User: How does a small protein grip a site that combines an exposed strand edge, greasy helical surface and scattered charges? The target is dienelactone hydrolase from Sulfolobus islandicus.

Target: MKVNLMHIADEINVPILIAHSKGDEVLDFRFSMEFYNQIKFTDKQILLFDKGGHIFYDYEVRQRLYKEVTEWLIKRLK

Starting minibinder, 91 residues: EKKISKEDVKKLIKLIIDIFSEDDDPPFPPEDEDDSGPLFFSLVDNNLHVAYVSKKKVRPAEISPEYLEEYLEGGDEEKIKEEIKKELKKN

In silico complex, binder last:
Amino acid sequence: MKVNLMHIADEINVPILIAHSKGDEVLDFRFSMEFYNQIKFTDKQILLFDKGGHIFYDYEVRQRLYKEVTEWLIKRLK
Amino acid sequence: EKKISKEDVKKLIKLIIDIFSEDDDPPFPPEDEDDSGPLFFSLVDNNLHVAYVSKKKVRPAEISPEYLEEYLEGGDEEKIKEEIKKELKKN
């Protein structure tokens, strides 16, 4: 089903943030990198974490995720 | 004309992310309990869209400005959390 998401990437015309763990053994993080690269809209961001594969359970990863997503949203709410 | 403070946004984002991180009542069907994958956040007309992607399906949830206002005015965090879980389970 990877092809369906790549089709969606061409249609994205809104700000988007993608967060994925490099340790994900279920869905390879390179999928998210390919999706990110295919997005044509310029306001795109990807966060890749070295720790925590499943459900972002690592404390440091979750703290960074909270901060980065919060800052991303605050910059764009108007 | 309320302005959303940085701290209020942080609390909401923490609530959303914690929903995907909790083991006790996951928003996914039981057969997906070991599922992991990326989180997607997008902003459509001031509405925050959150999606979780797995090999089997995408699990979107929409969080509207009305949810933001209710939460910021001291809304019940558990009630809001349950409403978000309901939206995720519909898909």

Advisor: It must satisfy backbone hydrogen bonds while covering nonpolar surface. All structures and outcomes here are computed predictions about the interface, not measurements. Each step mutates the best binder so far, the reference.

User: Binder S21, in the first helix, hydrogen-bonds to and packs against target R62. Would S21D make the complex more or less stable?

Advisor: About equally stable, as predicted, so the reference stays. Aspartate forms a salt bridge with R62, probably trading one polar contact for a comparable one.

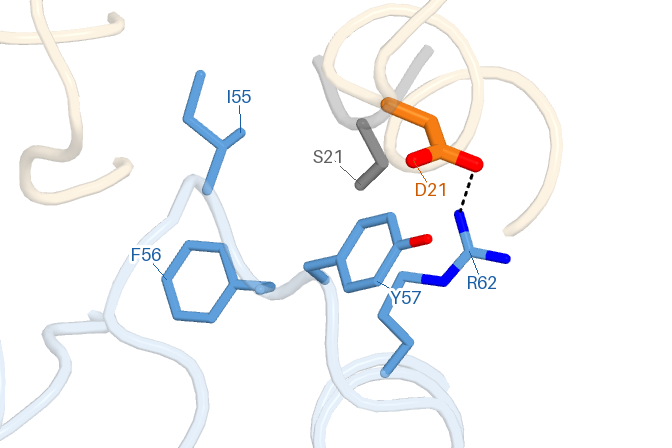
S21D near target F56 and R62, with the old side chain gray, the new one orange and target residues blue. Here and below, any dashes link polar atoms that lie close in one sampled model; only those that persist from model to model count as bonds in the text.

User: In the binder's first strand, S42 touches target I16, while L43 pairs its backbone with target P15 and packs against L73 and R76. Does S42F with L43Q improve binding, or is it a liability?

Advisor: It's a large predicted liability, with no reliable docking. Phenylalanine may crowd the strand, or glutamine may suit the greasy patch poorly.

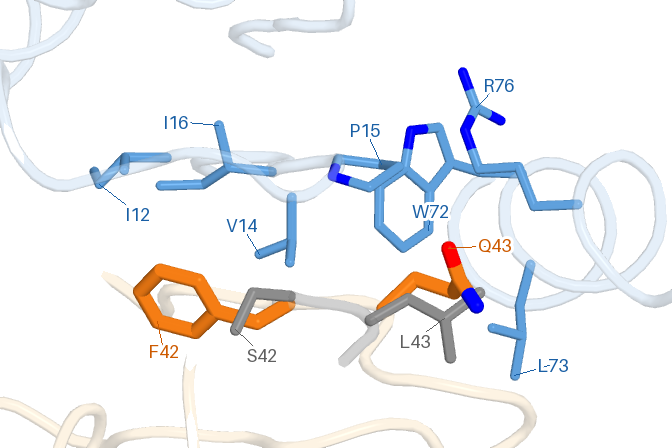
S42F and L43Q near target P15, I16, L73 and R76.

User: Binder helix residue I13 packs against target V69, T70 and L73, and F20 grazes target I55. How does I13M with F20A rank against the reference?

Advisor: The reference is predicted to bind more strongly, and the variant's placement is uncertain. Flexible methionine may fit less snugly, or alanine may leave the helix undersupported.

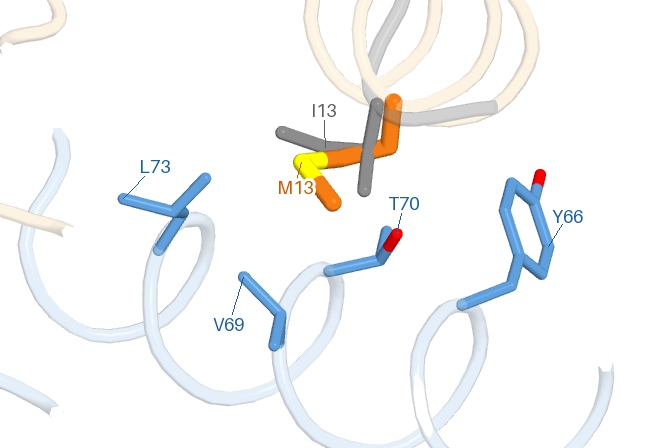
I13M near target V69, T70 and L73.

User: Back at binder S21, beside target R62, what would S21I do to stability?

Advisor: The modelled complex is less stable. Isoleucine shifts to target F56, and although binder E22 gains a salt bridge with R62, position 21 loses its hydrogen bond. Since aspartate is tolerated, polarity seems useful here.

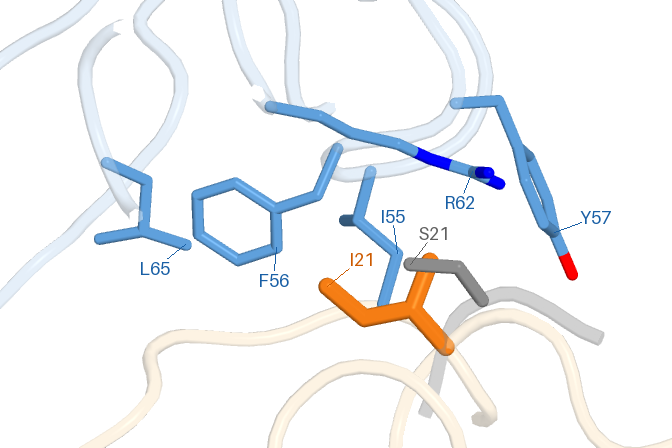
S21I near target F56, R62 and L65.

User: Binder I17 rests on target L65 and Y66, helix against helix. Does I17Q help or hurt?

Advisor: It hurts predicted binding badly, and no dependable pose emerges. Burying a polar amide against these hydrophobic side chains is probably costly.

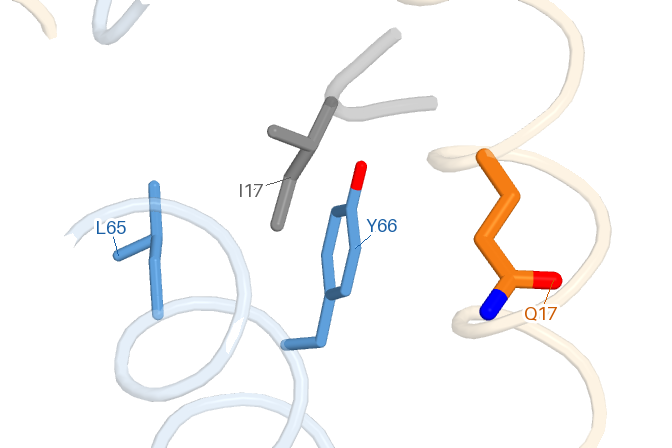
I17Q, laid onto the earlier design's pose, near target L65 and Y66.

User: Binder L43 touches target P15, L73 and R76, while binder E62, in the third strand, has no steady contact. Which binds more strongly, L43Y with E62I or the reference?

Advisor: The variant appears stronger in the prediction and becomes the reference. Tyrosine spans target W72, L73, R76 and L77, and binder S42 now hydrogen-bonds to the P15 backbone. Broader coverage may help, but I62 could contribute despite staying off the interface.

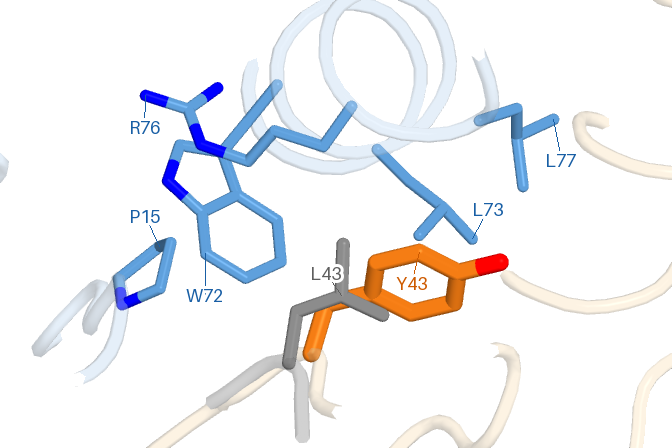
L43Y near target W72, L73, R76 and L77.

User: Binder loop residue E22 only brushes target Y57. Is the complex more or less stable with E22F?

Advisor: Less stable, by prediction. The ring finds no lasting partner, and binder D18 loses its hydrogen bond to target Y66. An exposed hydrophobic group probably offers nothing here.

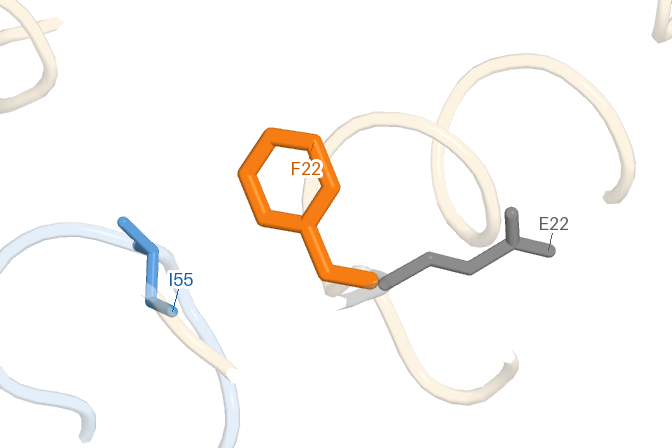
E22F near target I55.

User: Binder K14 lies against target Y66. Binder loop residue K55 touches target K2, V26 and L27, hydrogen-bonding to the V26 backbone. Is K14R with K55M an improvement or a liability?

Advisor: Neither; it's predicted to be neutral and isn't kept. Arginine still touches Y66, and methionine keeps the packing while swapping the V26 bond for backbone pairing with target V3. Binder D18 loses hold of Y66, so gains and losses may cancel.

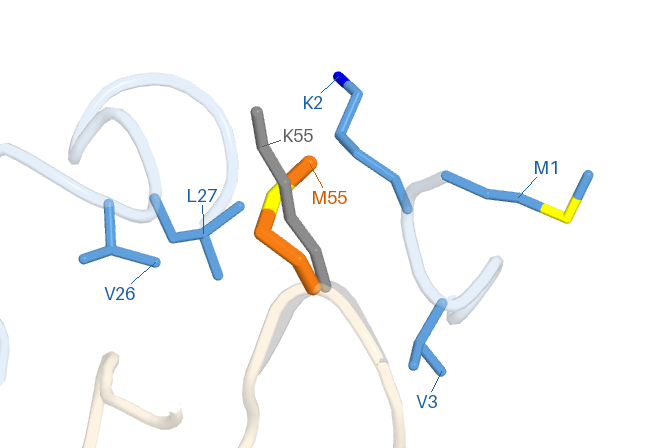
K55M near target K2, V3, V26 and L27.

User: Binder F41 pairs its backbone with target L17 and packs against L17, V69 and W72. Where does F41S rank?

Advisor: The reference is predicted to bind far more strongly, and the variant has no trustworthy pose. Serine likely leaves a hole where the ring bridges the target's strand and helix.

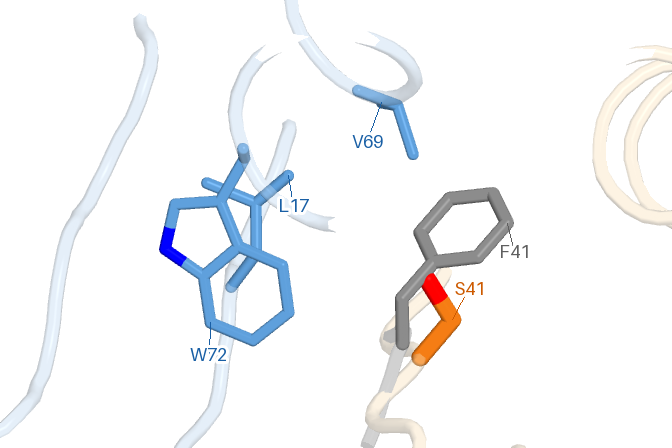
F41S near target L17, V69 and W72.

User: Binder P38 sits against target H20 and L27, and L39 pairs with target A19 and touches F56. How stable would the complex be with P38V and L39V?

Advisor: Far less stable in the model, with no clear binding position. Losing proline may loosen the entry into the strand, or the shorter valine at 39 may fall short of F56.

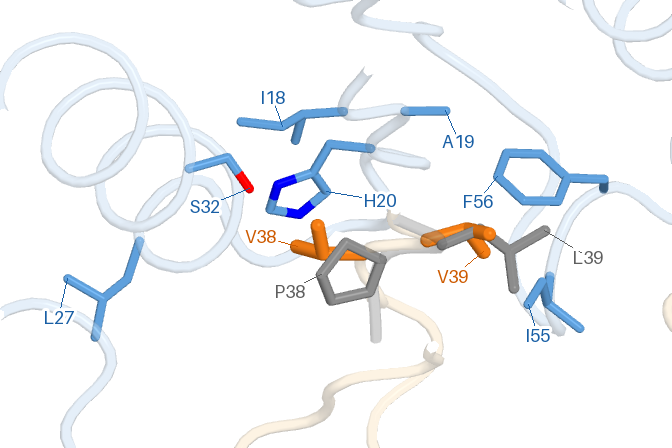
P38V and L39V near target A19, H20, L27 and F56.

User: Binder K10 touches target T70, and Y43 covers target W72, L73, R76 and L77. Does K10D with Y43L improve binding?

Advisor: The predicted effect is neutral, so the reference stays. Aspartate hardly reaches T70, while leucine restores backbone pairing with P15 and covers L73, R76 and L77. Tyrosine therefore seems dispensable, which leaves its share of the earlier gain uncertain.

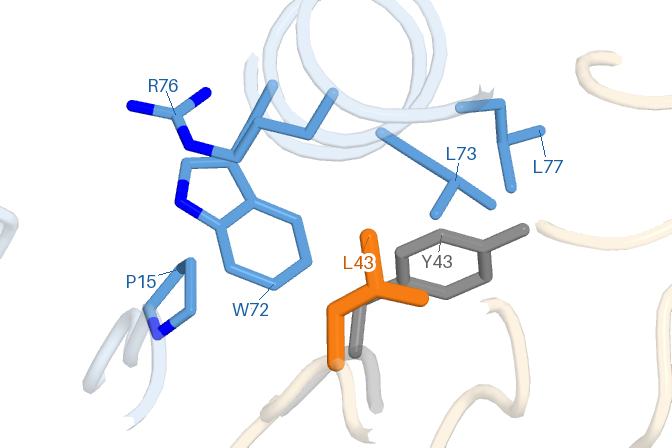
Y43L near target P15, L73, R76 and L77.

User: Binder K14 packs against target Y66. How does K14R alone compare with the reference?

Advisor: The variant is predicted to bind more strongly and is carried forward. Arginine only grazes Y66, but binder V9 gains target L77 and I17 gains target R62, while contacts with T70 fade. The helix may settle better, and K55M may have masked this benefit earlier.

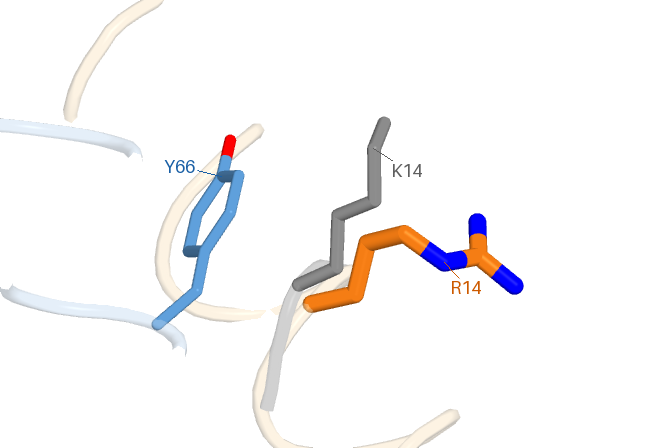
K14R near target Y66.

User: Binder P60, in the third strand, has no steady target contact. Would P60I raise or lower stability?

Advisor: It lowers predicted stability. Isoleucine also stays off the target, and contacts elsewhere shift both ways without explaining the result. Proline may help shape the binder itself.

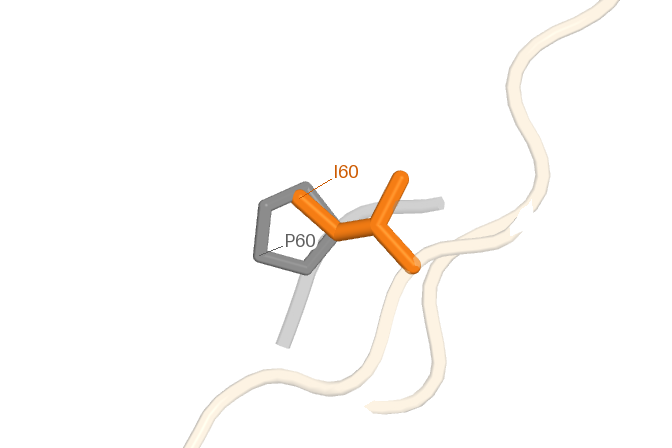
P60I, with no target residue close enough to draw.

User: Binder S42 hydrogen-bonds to the target's P15 backbone, while binder D25 and R59 make no steady contact. Are D25E, S42L and R59E together a help or a liability?

Advisor: A severe liability in the prediction, with docking unresolved. Leucine cannot make serine's side-chain bond and may crowd the strand, though the other mutations, including a charge reversal, could matter.

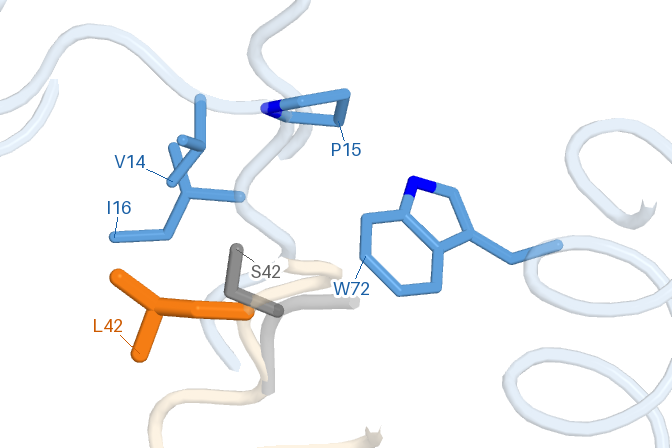
S42L near target V14, P15 and I16.

User: Binder F41 now packs against target L17 and V69. Which ranks higher, F41Q or the reference?

Advisor: The reference, by a wide predicted margin, and the variant finds no convincing pose. Glutamine is larger than serine yet fares poorly too, suggesting this pocket needs nonpolar bulk.

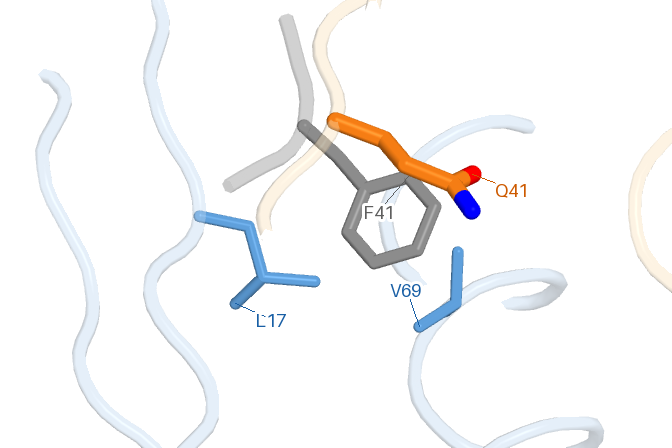
F41Q near target L17 and V69.

User: Binder P38 touches target H20 and L27, and S42 bonds to target P15. Would P38V with S42L leave the complex more or less stable?

Advisor: Much less stable, as modelled, again without a reliable pose. Lost rigidity or crowding could explain it. Each mutation appears in another poor variant, but neither is tested alone.

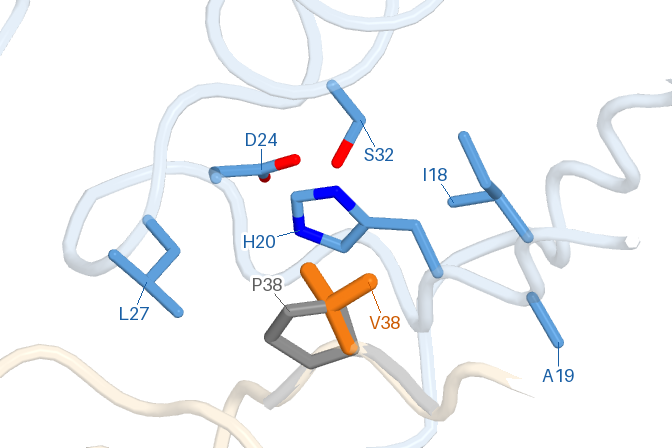
P38V near target H20, D24 and L27.

User: Binder K10 now just skims target T70 and I74. Does K10E help binding or hinder it?

Advisor: It hinders predicted binding. Glutamate packs against T70, but binder V9 loses target L77 and I17 loses target R62. The helix may shift unfavorably, though charge alone is a doubtful explanation, since the variant with K10D holds level.

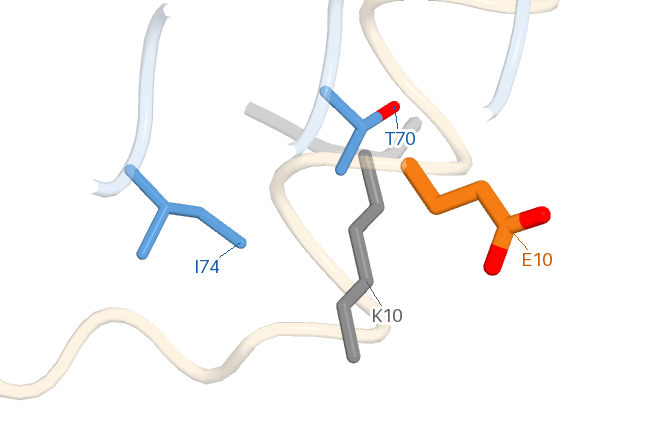
K10E near target T70 and I74.

User: In the binder's loops, I4 grazes target L77, D25 has no steady contact, and D34 touches target V26. How do I4L, D25E and D34E together rank?

Advisor: The variant appears stronger in the model and becomes the reference. L4 packs against L77, E25 stays free, E34 only brushes V26, and binder V9 regains target T70. Better hydrophobic coverage is plausible, but no single mutation can take the credit.

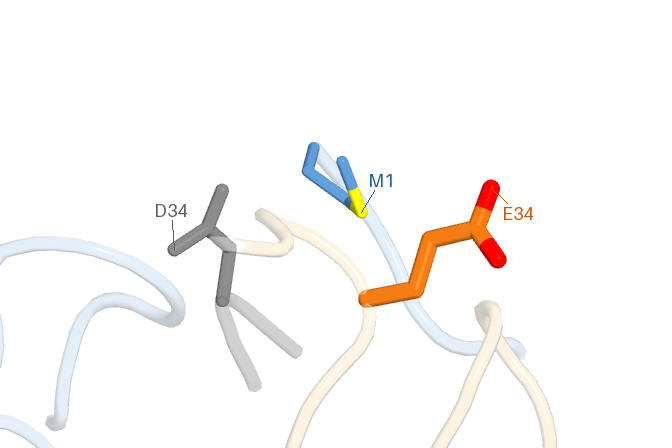
D34E near target M1, with the old binder laid onto the new pose.

User: Which design is best overall?

Advisor: This one, carrying I4L, K14R, D25E, D34E, L43Y and E62I. It has a confidently modelled interface and is predicted to bind far better than the start.

Final sequence: EKKLSKEDVKKLIRLIIDIFSEDDEPPFPPEDEEDSGPLFFSYVDNNLHVAYVSKKKVRPAIISPEYLEEYLEGGDEEKIKEEIKKELKKN

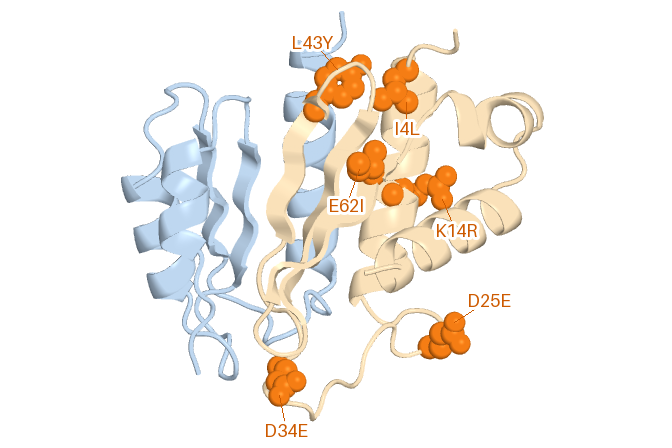
The final complex, with the target pale blue, the binder pale orange and side chains that differ from the start as orange spheres.

User: What does this target want from a binder?

Advisor: The predictions favor a strand that pairs with target L17 and A19 through binder L39 and F41, with F41 supplying nonpolar bulk. They favor keeping proline at 38 and a small polar residue at 42, though that evidence comes from combined mutations. Tyrosine or leucine at 43 covers target L73, R76 and L77.

Alongside, they favor a helix laying hydrophobic V9, I13 and I17 against the target helix from L65 to I74, with arginine at binder position 14 and serine or aspartate at 21 facing target R62. Binder L4 extends that coverage to target L77.

They argue against polar residues at binder positions 17 and 41, isoleucine at 21 or 60, phenylalanine at 22, glutamate at 10 and, less certainly, bulk at 42.